Nanobody changes against a YolD-like protein from Paenibacillus

The target, a YolD-like family protein from Paenibacillus (possibly one domain of it): MLTPTAKANIEHMAEWDQVTVGGYVVGENIRFEVNRTDKIFTVKMFDRLVLLNEDSFLTAAEVIKYIDRS

The starting nanobody (VHH): QVQLQESGGGVVGPGGSLRLACAFSGREFSIIKMAWFRQTPGEERDFVAAIRGRGGSTSYGDFVEGRFTITRDNAKNTVNLQMNFLKPEDTADYYCAAQIQTGEYRRRPYWGQGTQVTVSS

Predicted starting complex, target first:
Amino acid sequence: MLTPTAKANIEHMAEWDQVTVGGYVVGENIRFEVNRTDKIFTVKMFDRLVLLNEDSFLTAAEVIKYIDRS
Amino acid sequence: QVQLQESGGGVVGPGGSLRLACAFSGREFSIIKMAWFRQTPGEERDFVAAIRGRGGSTSYGDFVEGRFTITRDNAKNTVNLQMNFLKPEDTADYYCAAQIQTGEYRRRPYWGQGTQVTVSS
């Protein structure tokens, strides 16, 4: 799920960027939407269209760790 | 090609009101997330308000405290910010932004040139 490209995209997020991780192919149901607003990262975890979890983090590293453990 | 043009800034007394407008030129306005940010010299931009495309759900920065309202008009390709009960600390350049897809799994802001709001007593 966390490709080198996805990690780089998260690490380089600027204000009001959005990055999507996962859901790249048919049958990959879990995806994450990462939004950066006011220097805070908000991460939403979806199973298809259903929101499973939403958390906020101060750093890209925390976001990557959260997605990697999920 | 995306272009944004803000208008409606000016000088107002404390407690006053202003209505900002942002004209969008580009494709597919109705599905594009739009926002207002503000900036004072030497500081980073602060989030003010955002509005999604279809459905039009909104969000606001904490400092707004119910005083501002963001709206969109998809027929005119515009976003507005109604600002009420203005305070001196609301003095800033106000920037319109459009969140545009720039890669398979990335969206990034395109920024307008800004419009100055000055609240002085």

The site covered the target's Trp16 to Thr20 strand, strand residues Asn35 and Thr37, helical Asn9, and loop residues Glu15, Tyr24, Asp38 and Lys39. In the starting model, the nanobody's Lys33, Ala35, Phe37, Ala97, Gln99 and Pro109 surrounded the target's Trp16, while CDR3 paired backbone to backbone with the same strand. From the nanobody framework, Phe47 lay against the target's Thr37 and Glu44 formed a salt bridge with its Lys39.

Numbering runs sequentially along each chain, not by an antibody scheme. All structures and shifts in binding here were computed, not measured. Each candidate was built on the running best and compared with it.

The first candidate, Q99R+Q101L+R107T+P109A, was predicted to bind more weakly than the start. All four changes were in CDR3. Arg99 kept glutamine's hydrogen bond to the backbone of the target's Trp16 and added one to its Asn35, while Ala109, with the backbone NH that proline lacks, bonded to the target's Asp17. Thr107 kept the backbone pairing with the target's Gln18 but lost the side-chain contacts, and position 101 stayed off the interface. No single change could be blamed.

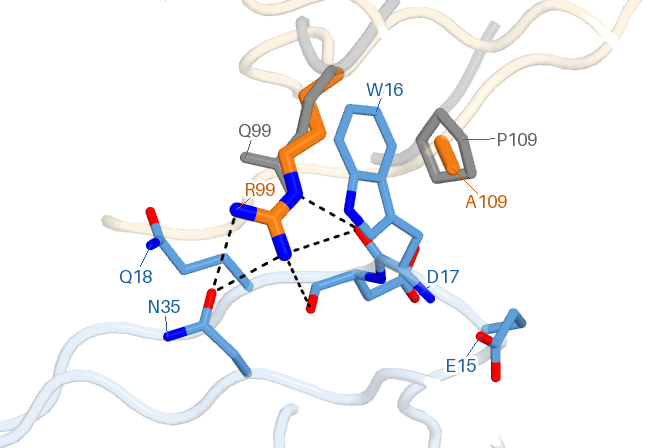
Q99R and P109A near the target's Trp16, Asp17 and Asn35, with old side chains gray, new ones orange and target residues blue. Each close-up shows one of several predicted models, with close polar atoms joined by dashes; the description keeps to bonds found in a majority of the models.

K33E+A98K+Q99R+P109A was predicted to bind more tightly and became the running best. Arg99 and Ala109 made the same new hydrogen bonds as before, and Arg99 now also rested against the target's Gln18. In CDR1, Glu33 touched the target's Trp16 as lysine had, while CDR3 position 98 only grazed it. Framework Trp111 again reached the target's Glu15. The new bonds plausibly helped, but the weaker first candidate had them too, so the gain belonged to the set as a whole.

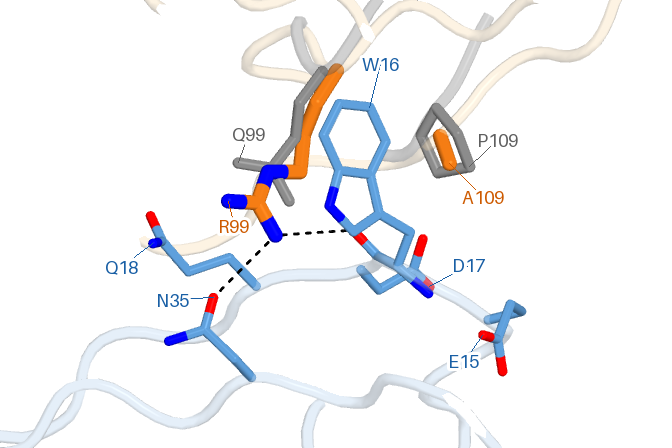
Q99R and P109A with the target's Glu15, Trp16, Asp17, Gln18 and Asn35.

With R99I, the prediction was for far weaker binding, and the complex could not be modelled reliably. Arginine had lain along the target's Trp16 and Gln18 while hydrogen bonding to the Trp16 backbone and Asn35. Isoleucine's short, nonpolar side chain can make neither bond, which probably mattered.

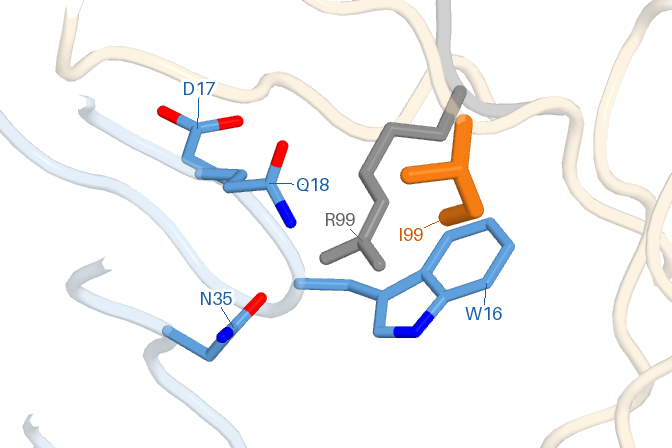
R99I overlaid on the earlier pose, beside the target's Trp16, Gln18 and Asn35.

R99T was also predicted to bind far more weakly, with no trustworthy placement on the target. Threonine can donate a hydrogen bond, but its hydroxyl sits close to the backbone and presumably could not reach arginine's partners.

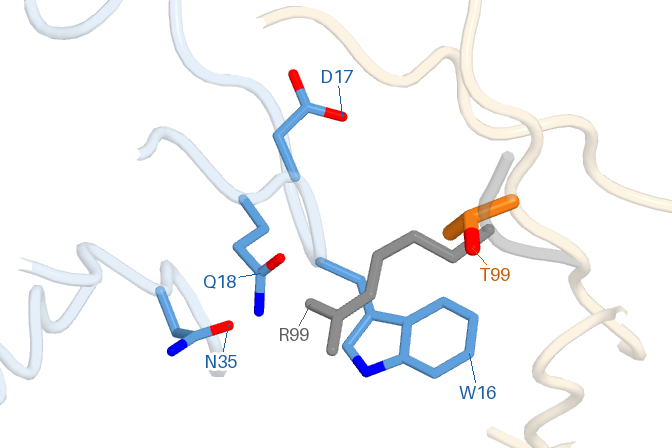
R99T superimposed on the earlier pose, with the target's Trp16, Gln18 and Asn35.

E33T+K98R+R99W+R106H was predicted to bind much more weakly, and its position on the target was uncertain. It altered the nanobody's contacts with the target's Trp16 and replaced CDR3 Arg106, which had leaned on the target's Asn9. Losing Arg99 was a likely contributor, given the single changes there, though the other three could not be cleared.

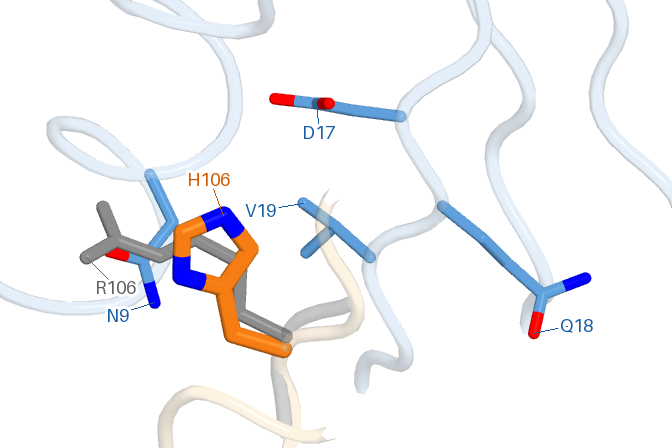
R106H near the target's Asn9, Gln18 and Val19.

M34L, in CDR1, left predicted binding about the same and was not kept. Methionine and leucine both only brushed the target's Trp16, so a conservative swap probably had little to disturb. Elsewhere, the nanobody's Arg107 picked up a hydrogen bond to the target's Gln18, while Trp111 slipped off the target's Glu15.

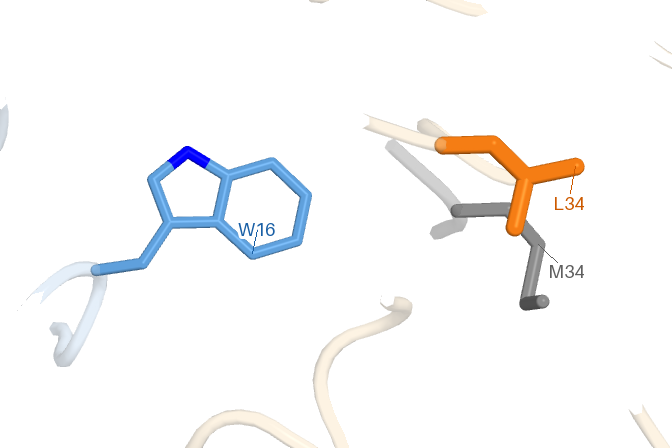
M34L and the target's Trp16.

R107H was predicted to bind about as tightly as the running best, which stayed in place. Histidine gave up arginine's side-chain contact with the target's Gln18 but preserved the backbone pairing, and neighbouring Arg106 left the target's Asn9. This suggested that position 107 contributed mainly through its backbone.

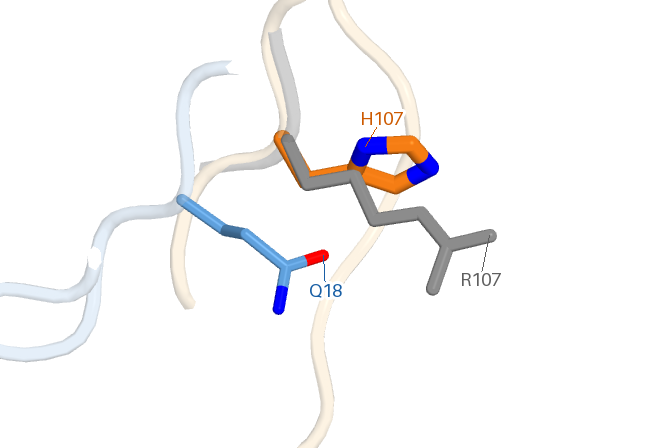
R107H beside the target's Gln18.

For A97S+R99M+Y105L+R108T, the prediction was much weaker binding, without a dependable model of the complex. These CDR3 changes put a hydroxyl next to the target's Trp16, removed Arg99's hydrogen-bonding group, replaced the ring touching the target's Tyr24, and gave up Arg108's salt bridge to its Asp17. Methionine is long and flexible but cannot donate arginine's bonds, although this combination could not isolate that effect.

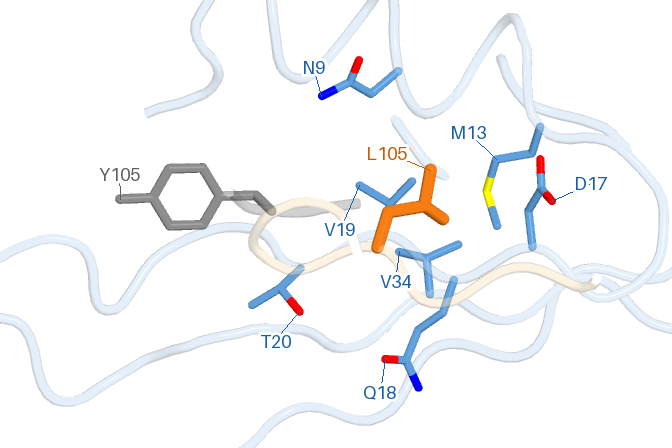
Y105L laid onto the earlier pose, near the target's Asn9, Val19 and Thr20.

R99V was predicted to bind far more weakly and gave no convincing arrangement of the two proteins. Like isoleucine and threonine, valine is short and branches at the beta carbon, so it seemed equally unable to span the gap to the target's Trp16 backbone and Asn35.

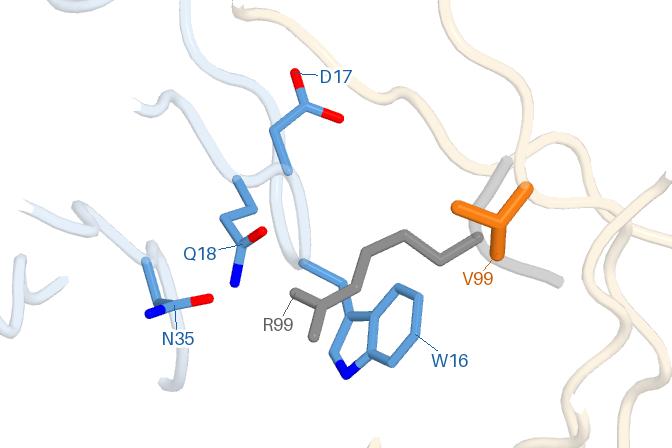
R99V with the target's Trp16, Asp17, Gln18 and Asn35.

A97L+Y105W+R106T+R108F was predicted to bind much more weakly too, again with its placement unresolved. Here Arg99 was intact, so that residue alone was not enough. Leucine may have crowded the target's Trp16 where a small alanine had fitted, and phenylalanine could not form a salt bridge with its Asp17. The residues facing the target's Tyr24 and Asn9 changed as well, leaving the cause open.

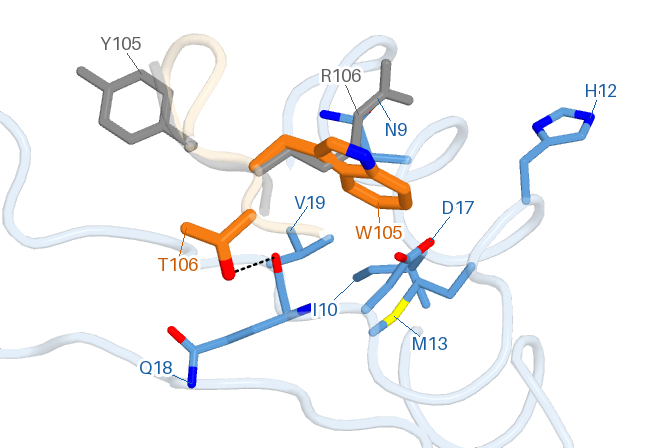
Y105W and R106T near the target's Asn9, Met13, Gln18 and Val19.

R106L was predicted to bind more tightly and was carried forward. Arginine had rested on the target's Asn9, whereas leucine made only light contact with Asn9, Gln18 and Val19, and the nanobody's Trp111 gained a contact with the target's Trp16. A compact nonpolar side chain may have suited this spot between helix and strand better than a long charged one, though the direct contacts explained little.

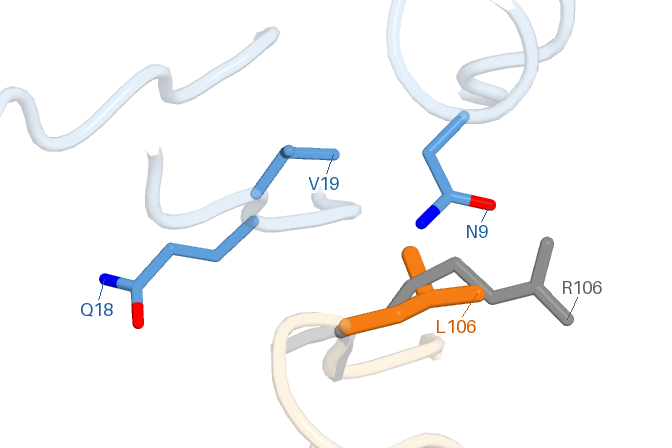
R106L with the target's Asn9, Gln18 and Val19.

Y105G gave a further predicted tightening and became the new running best. Glycine kept the backbone hydrogen bond to the target's Thr20 but lost all of tyrosine's side-chain contact with Thr20 and Tyr24. The contacts did not account for the gain. One possibility was that glycine's backbone freedom let CDR3 settle more comfortably along the target strand.

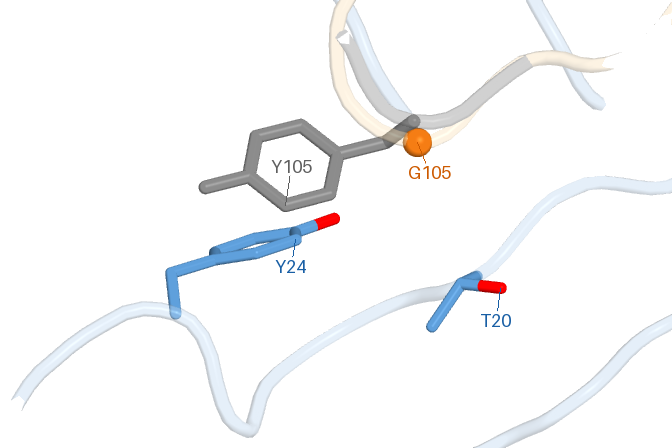
Y105G near the target's Thr20 and Tyr24.

K98A, a return to the starting residue, made no real difference to predicted binding, so Lys98 stayed. Both residues sat at the very edge of the target's Trp16. The lysine therefore appeared dispensable, at least in this background.

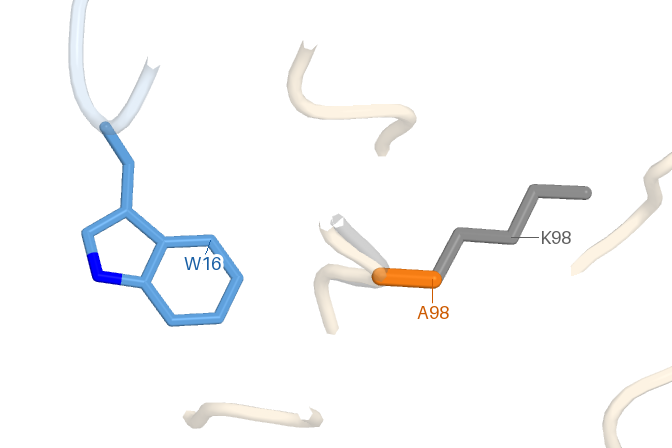
K98A and the target's Trp16.

L106A was predicted to bind more weakly. In the running best, Leu106 had by now settled against the target's Asn9, while alanine only skimmed Asn9, Gln18 and Val19. A new backbone hydrogen bond from the nanobody's Glu104 to the target's Asn9 did not compensate. Since leucine had outperformed both arginine and alanine, the position seemed to favor moderate nonpolar bulk.

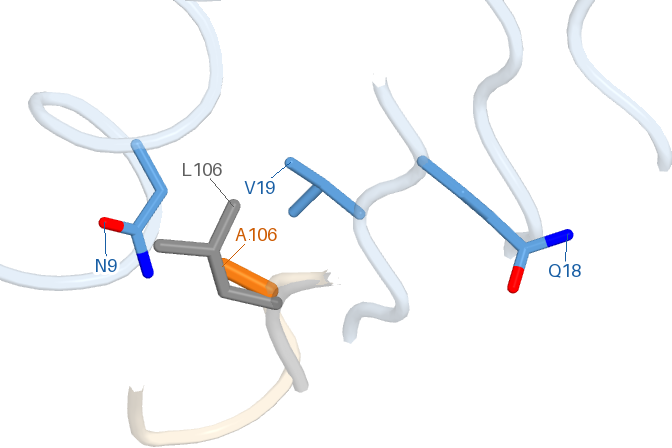
L106A beside the target's Asn9, Gln18 and Val19.

R99F was predicted to bind more weakly, and the nanobody shifted on the target. Arginine's hydrogen bonds and its contacts with the target's Asp17 and Gln18 disappeared, leaving a ring that hardly met Trp16. The nanobody's Glu33 and Ala35 also came away from that tryptophan, and Phe37 from the target's Glu15. Arg99 had apparently helped hold the surrounding residues in place.

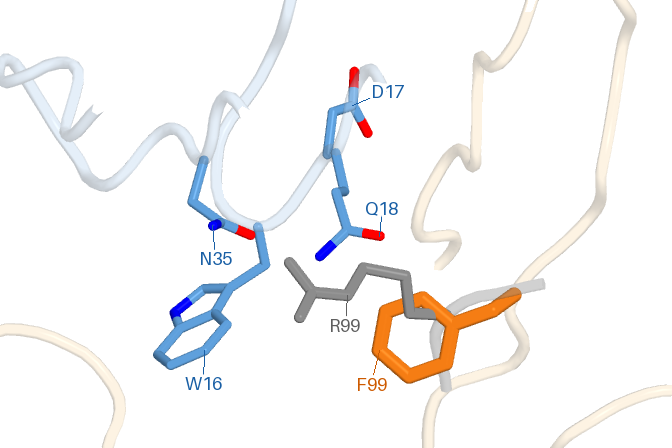
R99F with the target's Trp16, Asp17, Gln18 and Asn35.

A35Y+A97W+R99F+A109M was predicted to bind far more weakly, and no reliable complex emerged. Three alanines lining the space around the target's Trp16 became large residues, on top of a change at 99 that was already unfavorable alone. Overfilling that space was a reasonable explanation, but the individual costs were unknown.

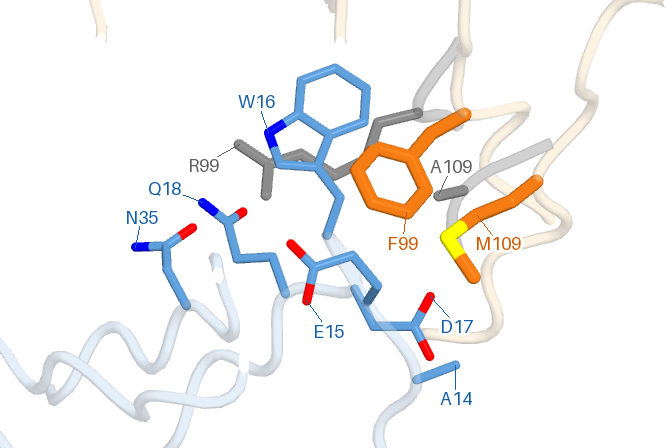
R99F and A109M overlaid on the earlier pose, near the target's Glu15, Trp16, Asp17 and Asn35.

With R99Y, predicted binding was far weaker. Tyrosine made only glancing contact with the target's Trp16, and its hydroxyl restored neither of arginine's hydrogen bonds. The nanobody's Glu33, Ala35 and Phe37 lost the same contacts as with phenylalanine. Framework Glu44 also moved against the target's Asp38, a meeting of negative charges that may have added to the penalty.

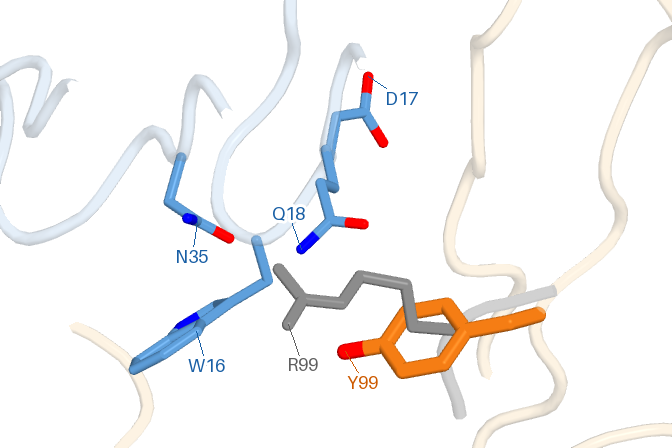
R99Y beside the target's Trp16, Asp17, Gln18 and Asn35.

R52E, in CDR2, was predicted to leave binding essentially unchanged and was not adopted. Arg52 had been near the target's like-charged Lys44 in the starting model, but by this stage neither arginine nor glutamate made a lasting contact, so the charge reversal probably had nothing to act on. The nanobody's Trp111 left the target's Glu15 and Trp16, and Arg99 lost touch with its Asp17, at no evident cost.

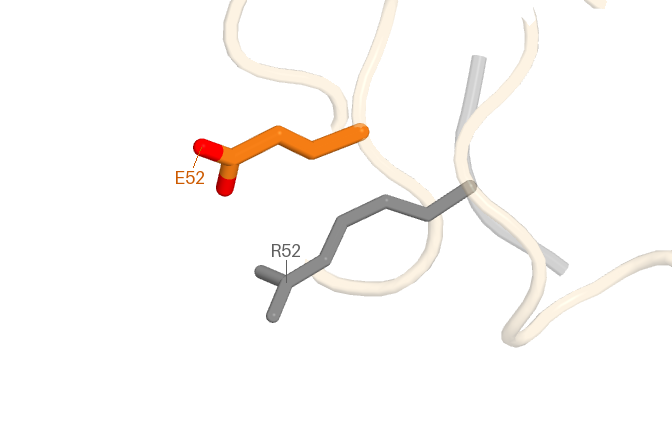
R52E, with no target residue near enough to be drawn.

The best design overall carried K33E+A98K+Q99R+Y105G+R106L+P109A. It was predicted to bind far more tightly than the start, and its interface was modelled with confidence.

Its sequence: QVQLQESGGGVVGPGGSLRLACAFSGREFSIIEMAWFRQTPGEERDFVAAIRGRGGSTSYGDFVEGRFTITRDNAKNTVNLQMNFLKPEDTADYYCAKRIQTGEGLRRAYWGQGTQVTVSS

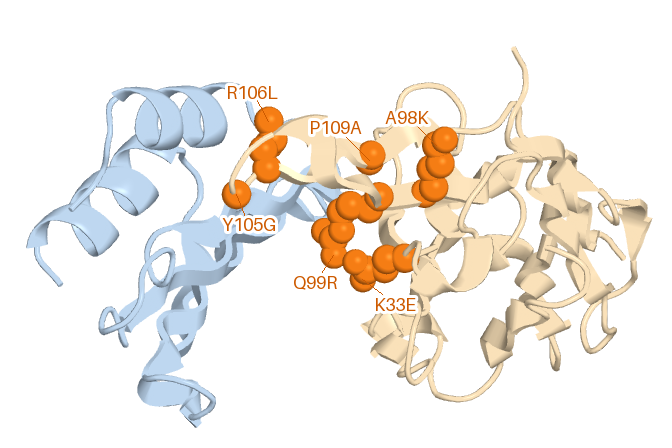
The final complex, with the target pale blue, the nanobody pale orange and the side chains that differ from the start as orange spheres.

The predictions favored a binder that enclosed the target's Trp16 and paired with the strand that follows it. Nanobody position 99 was the most clearly sensitive, and called for a long, flexible hydrogen-bond donor: arginine reached both the Trp16 backbone and the target's Asn35, while the short or aromatic replacements tried alone all weakened predicted binding. Ala35, Ala97 and Ala109 left room for the tryptophan, with Glu33, Phe37 and Trp111 completing the enclosure, and Ala109 also offered a backbone bond to the target's Asp17.

Along the strand, the predictions favored backbone pairing from nanobody positions 105 and 107 to the target's Thr20 and Gln18, with glycine at 105 and a mid-sized nonpolar residue such as leucine at 106, facing the target's Asn9. Arg108 stayed against the target's Asp17, and framework Phe47 and Glu44 held its Thr37 to Lys39 stretch, though none of these three was changed alone. Positions 34, 52, 98 and 107 tolerated the single swaps tried. What the models argued against was replacing Arg99, trimming Leu106 to alanine and, less certainly because those changes came in groups, adding bulk around the target's Trp16.